Editing a nanobody against a four helix bundle protein

The target is a four helix bundle protein from Croceivirga radicis, possibly one domain of a longer chain. Its sequence is: MSSQAYSNLPVYQKSLALKDLSAAVAHYFAKDYSNYKLSRTASLRDVIANSLITDTSLIIASIENASNATCSASRARNASQINIIIRNLLSYCNGLEKDGVKEREYLNLLRFELKAFRKSFKVWRKSILK

The site is a mostly helical surface where nonpolar and aromatic side chains lie among charged ones, many of them acidic. The binder is a nanobody that starts as: EVQLQASGGGFVQPGGSLRLSCAASGAGVDEYDSGWFRQAPGKEREFVSAIFKKLGNYHYYADSVKGRFTISRDNSKNTVYLQMNSLRAEDTATYYCAWGTDISDIDDWDYWGQGTQVTVSS

In silico complex, binder last:
């Protein structure tokens, strides 16, 4: 089984797009991120910004792991992890709104891209859990 | 008042290229997000591409054009461009540029230019 077979999957391409957008949003809301002092208590926006980056990277890793898996149980575990992360990403959008973010268009763009990812994920999940 | 003028449309064969321009007056391009939309006869207007200034000039594309179209901006000319490569018959539409802030969804922008026609036919 080729370890690179997943690179052409719609779900994989969408996960890359989701990561890129999530990074742009994270940078915007924690715009002093590159100059951030590590000794401070992180704000909610800083926590969410970091989580957007790490969680979308974990989605990509989970797709790769499921694609390389030799058994259905491993594929199912990776799919379940992605489903949890989708819920977390929606919660991050809601958390930023609750924290008073005014730029709703960027949150709505992230929600739109997440919806598109979720659609491709559902198709892919069905194919790997057969 | 912000005024937008789209231009650069034309007739092109499938596989060809065109570059659209959206020149603005009344405000600087660096004050707004900039986007391109298109509308084919009998269809609803659909999103094509955008530059989100506040997201570090993040370039966003509809799935149908990703990899073929490139949005760009020239602040010195107060102009946004859409480079369209590998054109297909389904890209035939009137193309509109738009600028906005505080948009509630991707299809709801504050200022719209008049359209420029793009026709892709063999």
């Amino acid at each position: 089984m080729s370890s690179q077979a997943y690179s052409n999957l719609p779900v994989y391409q969408k996960s890359l797009a989701l990561k890129d957008l999530s990074a742009a949003v994270a940078h915007y809301f924690a715009k002093d991120y590159s100059n951030y002092k590590l000794s401070r208590t992180a704000s909610l926006r800083d926590v969410i910004a970091n989580s957007l980056i790490t969680d979308t990277s974990l989605i990509i890793a989970s797709i790769e792991n499921a694609s390389n898996a030799t058994c259905s149980a491993s594929r199912a575990r990776n799919a379940s992890q992605i489903n949890i992360i989708i819920r977390n990403l929606l919660s991050y959008c809601n958390g930023l709104e609750k924290d008073g973010v005014k730029e709703r268009e960027y949150l709505n763009l992230l929600r739109f891209e997440l919806k598109a990812f979720r659609k491709s994920f559902k198709v892919w999940r069905k194919s790997i859990l057969k | 008042e912000v005024q937008l003028q789209a231009s650069g449309g034309g007739f092109v064969q499938p596989g060809g290229s065109l570059r659209l321009s959206c020149a603005a007056s009344g405000a600087g391009v660096d004050e707004y997000d900039s986007g391109w939309f298109r509308q084919a006869p009998g269809k609803e207007r659909e999103f094509v591409s955008a530059i989100f200034k506040k997201l570090g000039n993040y370039h966003y594309y509809a799935d149908s054009v990703k990899g073929r179209f490139t949005i760009s901006r020239d602040n010195s000319k107060n102009t946004v461009y859409l480079q369209m490569n590998s054109l297909r018959a389904e890209d035939t539409a009137t193309y509109y540029c738009a600028w906005g802030t505080d948009i509630s969804d991707i299809d709801d922008w504050d200022y719209w230019g008049q359209g420029t026609q793009v026709t892709v036919s063999s």

Residues are numbered sequentially along each chain, without an antibody numbering scheme. At the start, the binder's CDR2 loop covers target L21, A24, V25, Y28, Y106 and L109, while CDR3 sits near target E105. All structures and outcomes here are computed predictions, not measurements.

Trial 1 makes Y58F in CDR2 and I103L in CDR3. Binder Y58 lies against target D20, L21 and A24 and hydrogen bonds to the L21 backbone, while binder I103 touches target E105. Does this pair give better affinity than the starting design has?

Prediction: Yes, better affinity, and this becomes the running best. F58 and L103 keep the same neighbors. The hydrogen bond disappears with the hydroxyl and so seems dispensable, though neither edit can be credited alone.

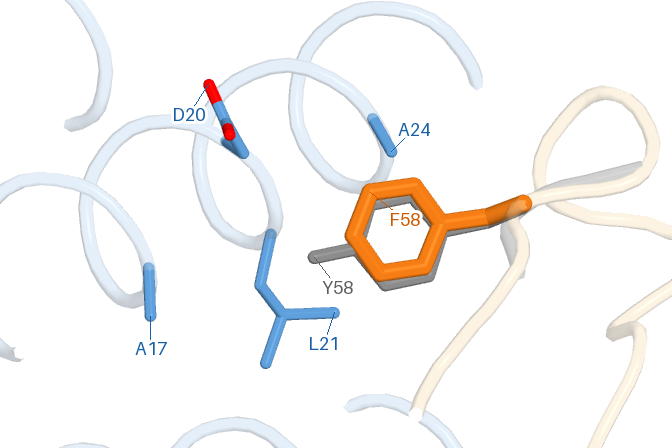
Y58F beside target A17, D20, L21 and A24, with the old side chain gray, the new one orange and target residues blue. Here and below, any dashes link polar atoms that lie close in one sampled model; a bond that most other predictions lack is treated as absent in the text.

Trial 2 makes D105G and D107N in CDR3, where neither aspartate steadily touches the target. May I ask whether this is bad news for binding?

Prediction: No, it's good news, and both edits stay. G105 grazes target E105, and N107 has no lasting contact. Shedding negative charge may ease repulsion from this acidic surface.

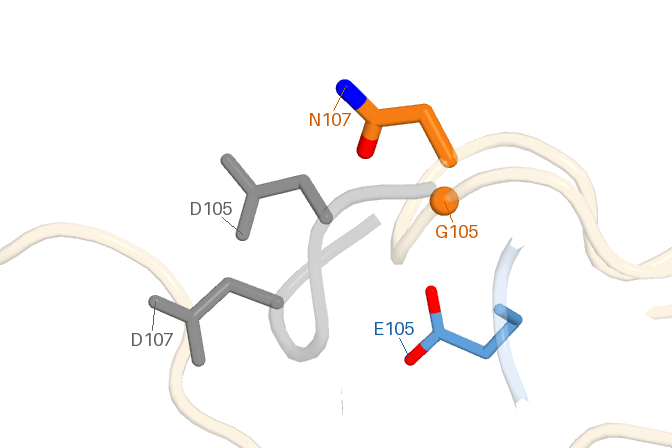
D105G and D107N with target E105.

Trial 3 makes D33E in CDR1 and L55I in CDR2. Binder D33 now hydrogen bonds to target Y106, and L55 nestles among target A24, V25, Y28 and Y106. In what direction, if any, would these edits move binding?

Prediction: Downward, so neither is kept. Both new residues retain those contacts, and binder K54 gains one with target E103. The contacts do not explain the decline.

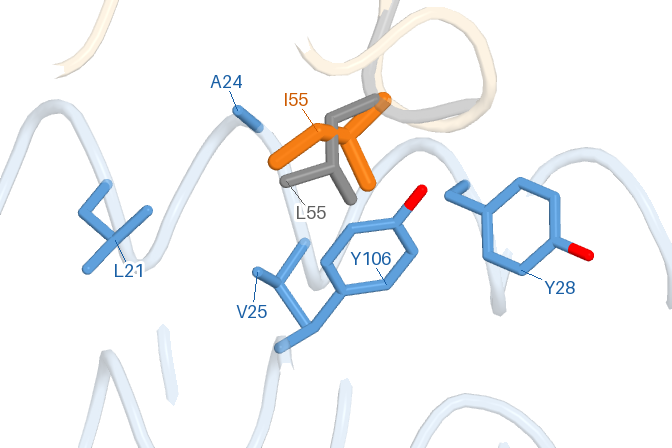
L55I among target L21, A24, V25, Y28 and Y106.

Trial 4 makes L55Y and F58M in CDR2. Binder L55 touches target A24, V25, Y28 and Y106, and F58 covers target D20, L21 and A24. What's the likely effect?

Prediction: Likely a large loss in binding, and the running best stands. The variant cannot be placed reliably on the target. Tyrosine may be too bulky, or flexible methionine a poor substitute for a flat ring.

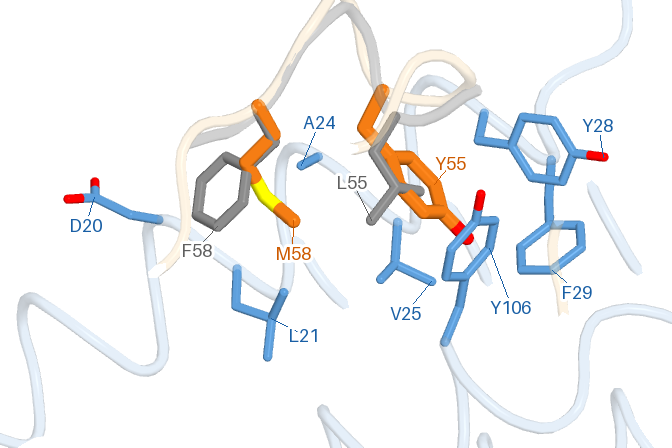
L55Y and F58M laid onto the earlier design's pose, with target D20, L21, A24, V25, Y28, F29 and Y106.

Trial 5 makes I106R in CDR3, replacing an isoleucine with no consistent target contact. Does this give better affinity than the running best has?

Prediction: Yes, better affinity, and the edit is carried forward. R106 lies against target L109 and F112, and binder L103 picks up target Y106. Arginine's long carbon stem probably reaches the nonpolar patch, while its charge may suit the acidic surroundings.

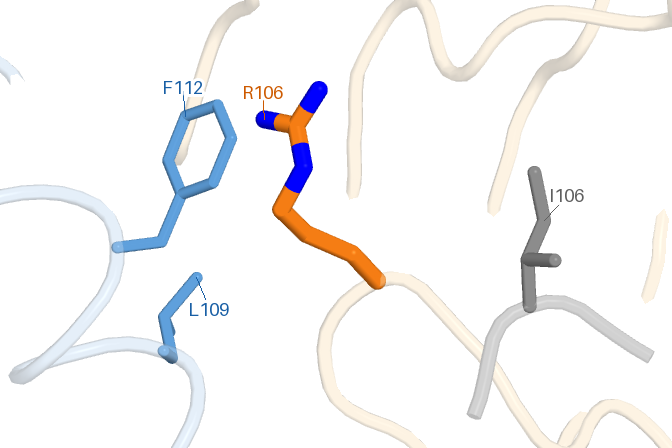
I106R with target L109 and F112, the old binder laid onto the new pose.

Trial 6 makes R106N, exchanging the CDR3 arginine that rests on target L109 and F112. Is this bad news for binding?

Prediction: Yes, it's very bad news, and arginine stays. N106 leaves that patch and only brushes target R104. A short, neutral amide seems to lack the reach, the charge or both.

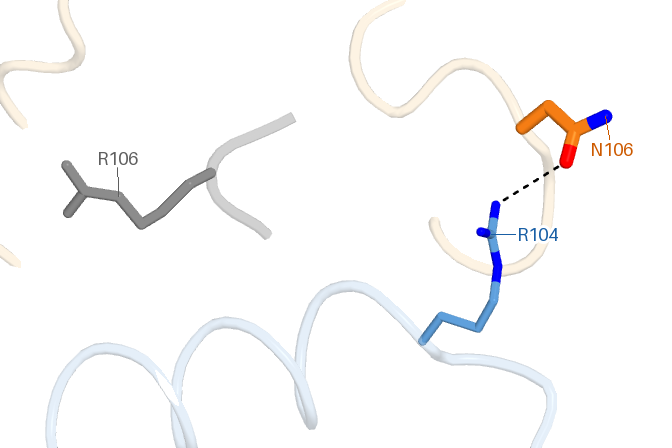
R106N with target R104, the old binder laid onto the new pose.

Trial 7 makes K54V in CDR2 and R106L in CDR3. Binder K54 lies along target Y28 and Y106, and R106 meets target L109 and F112. Which way, if at all, would binding move?

Prediction: Sharply downward, and both edits are dropped. No dependable pose emerges, so contacts offer no explanation. Each edit trades a long, positive side chain for a shorter nonpolar one, and either could be responsible.

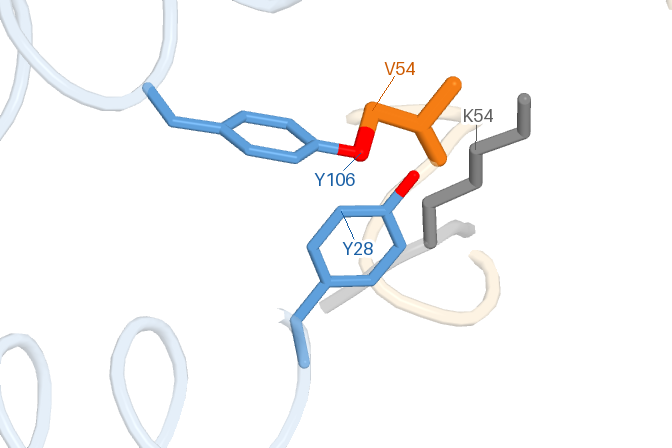
K54V beside target Y28 and Y106.

Trial 8 makes G105Y in CDR3, where the glycine lightly touches target E105 and Y106. What's the likely effect?

Prediction: Likely a loss in binding, so glycine remains. Binder Y105 does reach target L109, but the ring may cost the loop a shape that glycine allows.

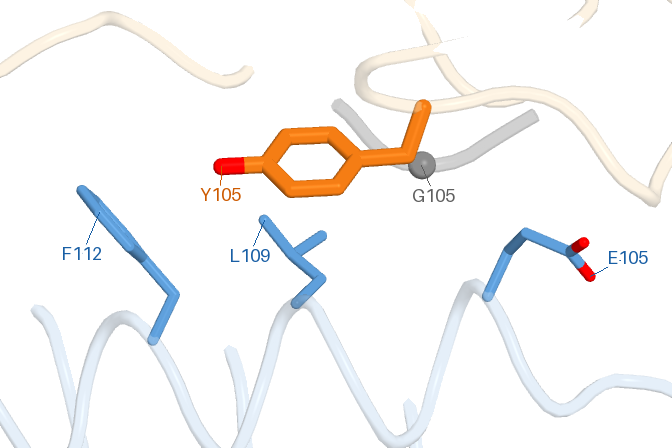
G105Y with target E105, L109 and F112.

Trial 9 makes R106D at the CDR3 position that contacts target L109 and F112. Does aspartate give better affinity than the running best has?

Prediction: No, far poorer affinity, and the edit is discarded. D106 loses the patch and only skims target E105. It is probably too short, and its negative charge may be unwelcome near that glutamate.

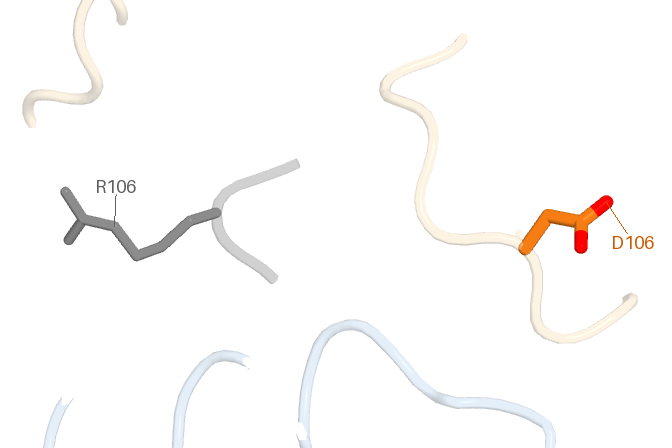
R106D with the old binder laid onto the new pose and no target residue close enough to draw.

Trial 10 makes T101K and D102G in CDR3, where neither residue holds a steady contact with the target. If you don't mind my asking, is this bad news for binding?

Prediction: No, it's good news, and both edits join the running best. Neither new residue settles against the target, so direct contacts do not explain the gain. A more positive loop may complement the acidic site, or glycine may help the loop bend.

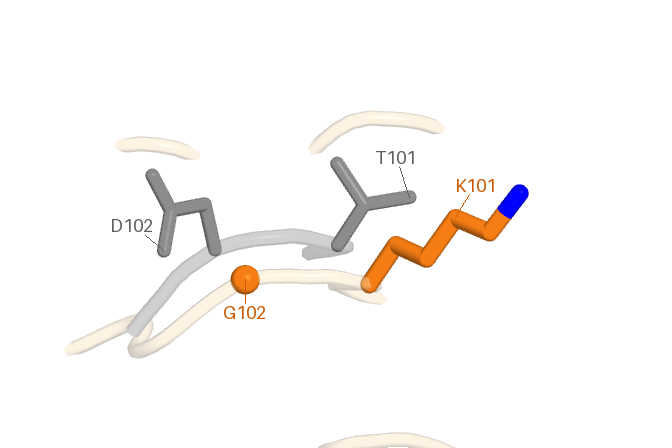
T101K and D102G, with no target residue close enough to draw.

Trial 11 makes G105S in CDR3, where the glycine now just grazes target E105. In what direction, if any, would this move binding?

Prediction: Downward, and glycine is retained. S105 makes no stable contact. Since small serine and large tyrosine both fall short, glycine's backbone freedom may be what counts.

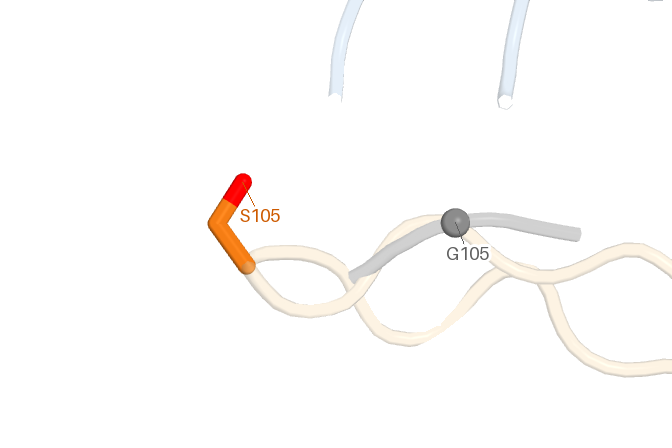
G105S with the old binder laid onto the new pose and no target residue near enough to show.

Trial 12 makes K54Y in CDR2 and S104E in CDR3. Binder K54 leans on target Y28 and Y106, while S104 brushes target E105 and Y106. What's the likely effect?

Prediction: Likely a large loss in binding, and neither edit stays. Y54 keeps only target Y106, and E104 faintly touches target K102. Binder N107 gains target E105, but binder R106 comes off target L109 and F112. That loss and the shift toward negative charge are plausible causes, though the edits cannot be separated.

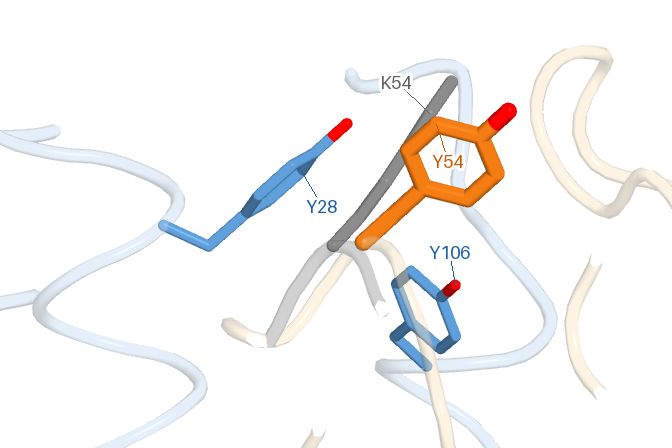
K54Y beside target Y28 and Y106.

Trial 13 makes L103R and G105N in CDR3. Binder L103 now rests on target E103, and G105 skims target E105. Does this pair give better affinity than the running best has?

Prediction: No, poorer affinity, so the pair is set aside. Both new residues only graze target E105, although binder K54 gains a salt bridge with target E103. Losing the leucine's packing or the glycine's freedom may outweigh the added positive charge.

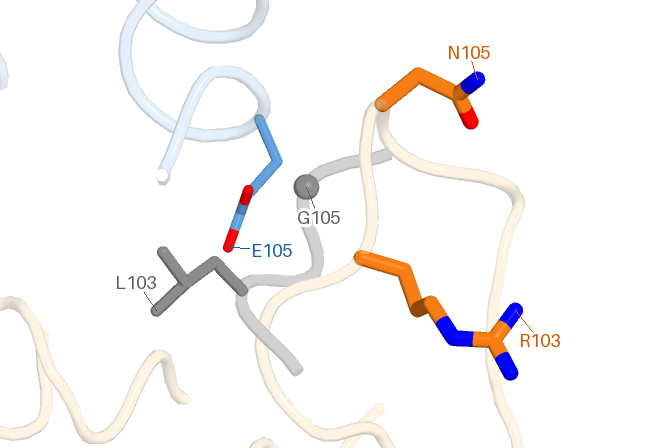
L103R and G105N with target E105, the old binder laid onto the new pose.

Trial 14 makes F58H in CDR2, changing the ring that covers target D20, L21 and A24. May I ask whether this is bad news for binding?

Prediction: Yes, it's very bad news, and phenylalanine stays. The variant's placement is too uncertain to read contacts from. A smaller, more polar ring probably suits target L21 and A24 poorly.

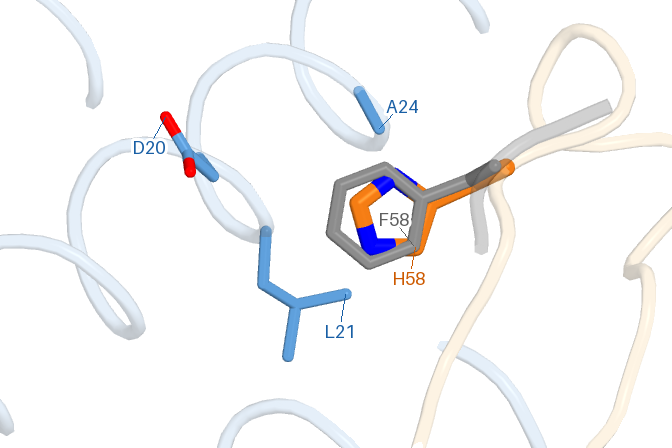
F58H beside target D20, L21 and A24.

Trial 15 makes S104L in CDR3, where the serine has only glancing contact with target E105 and Y106. Which way, if at all, would binding move?

Prediction: Downward, and the edit is not kept. L104 takes over target L109 and F112 while binder R106 loses them, and binder L103 shifts from target E103 to E105. The leucine appears to displace a better occupant of that patch.

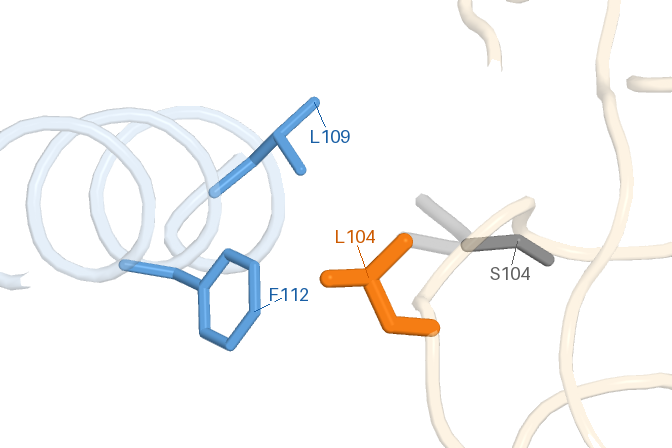
S104L with target L109 and F112, the old binder laid onto the new pose.

The overall best is the design from trial 10, carrying Y58F, T101K, D102G, I103L, D105G, I106R and D107N. It is predicted to bind far better than the start, with a confidently modelled interface. Its sequence is: EVQLQASGGGFVQPGGSLRLSCAASGAGVDEYDSGWFRQAPGKEREFVSAIFKKLGNFHYYADSVKGRFTISRDNSKNTVYLQMNSLRAEDTATYYCAWGKGLSGRNDWDYWGQGTQVTVSS

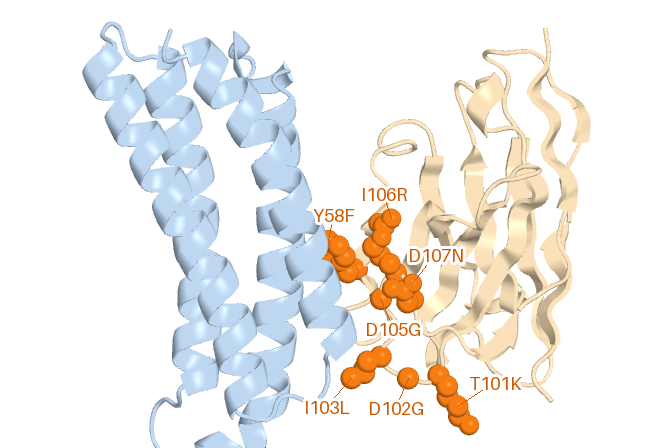
The final complex, with the target pale blue, the binder pale orange and side chains that differ from the start as orange spheres.

What does this target want from a binder? In CDR2, the predictions favor F58 over target L21 and A24, L55 among target A24, V25, Y28 and Y106, and the long K54 along those two tyrosines. Binder F52 touches target L109, framework Y60 hydrogen bonds to target E113, framework D63 forms a salt bridge with target K14, and binder D108 meets target E105, though no trial tests these positions.

In CDR3, the predictions favor a long, positive arginine at 106 reaching target L109 and F112, glycine at 105, a small serine at 104 and fewer acidic residues, with leucine retained at 103. They disfavor short polar or acidic residues at binder position 106, histidine at 58, and a neighbor that competes for the arginine's patch. Replacing binder K54 or L55 also looks risky, although that evidence comes only from paired edits.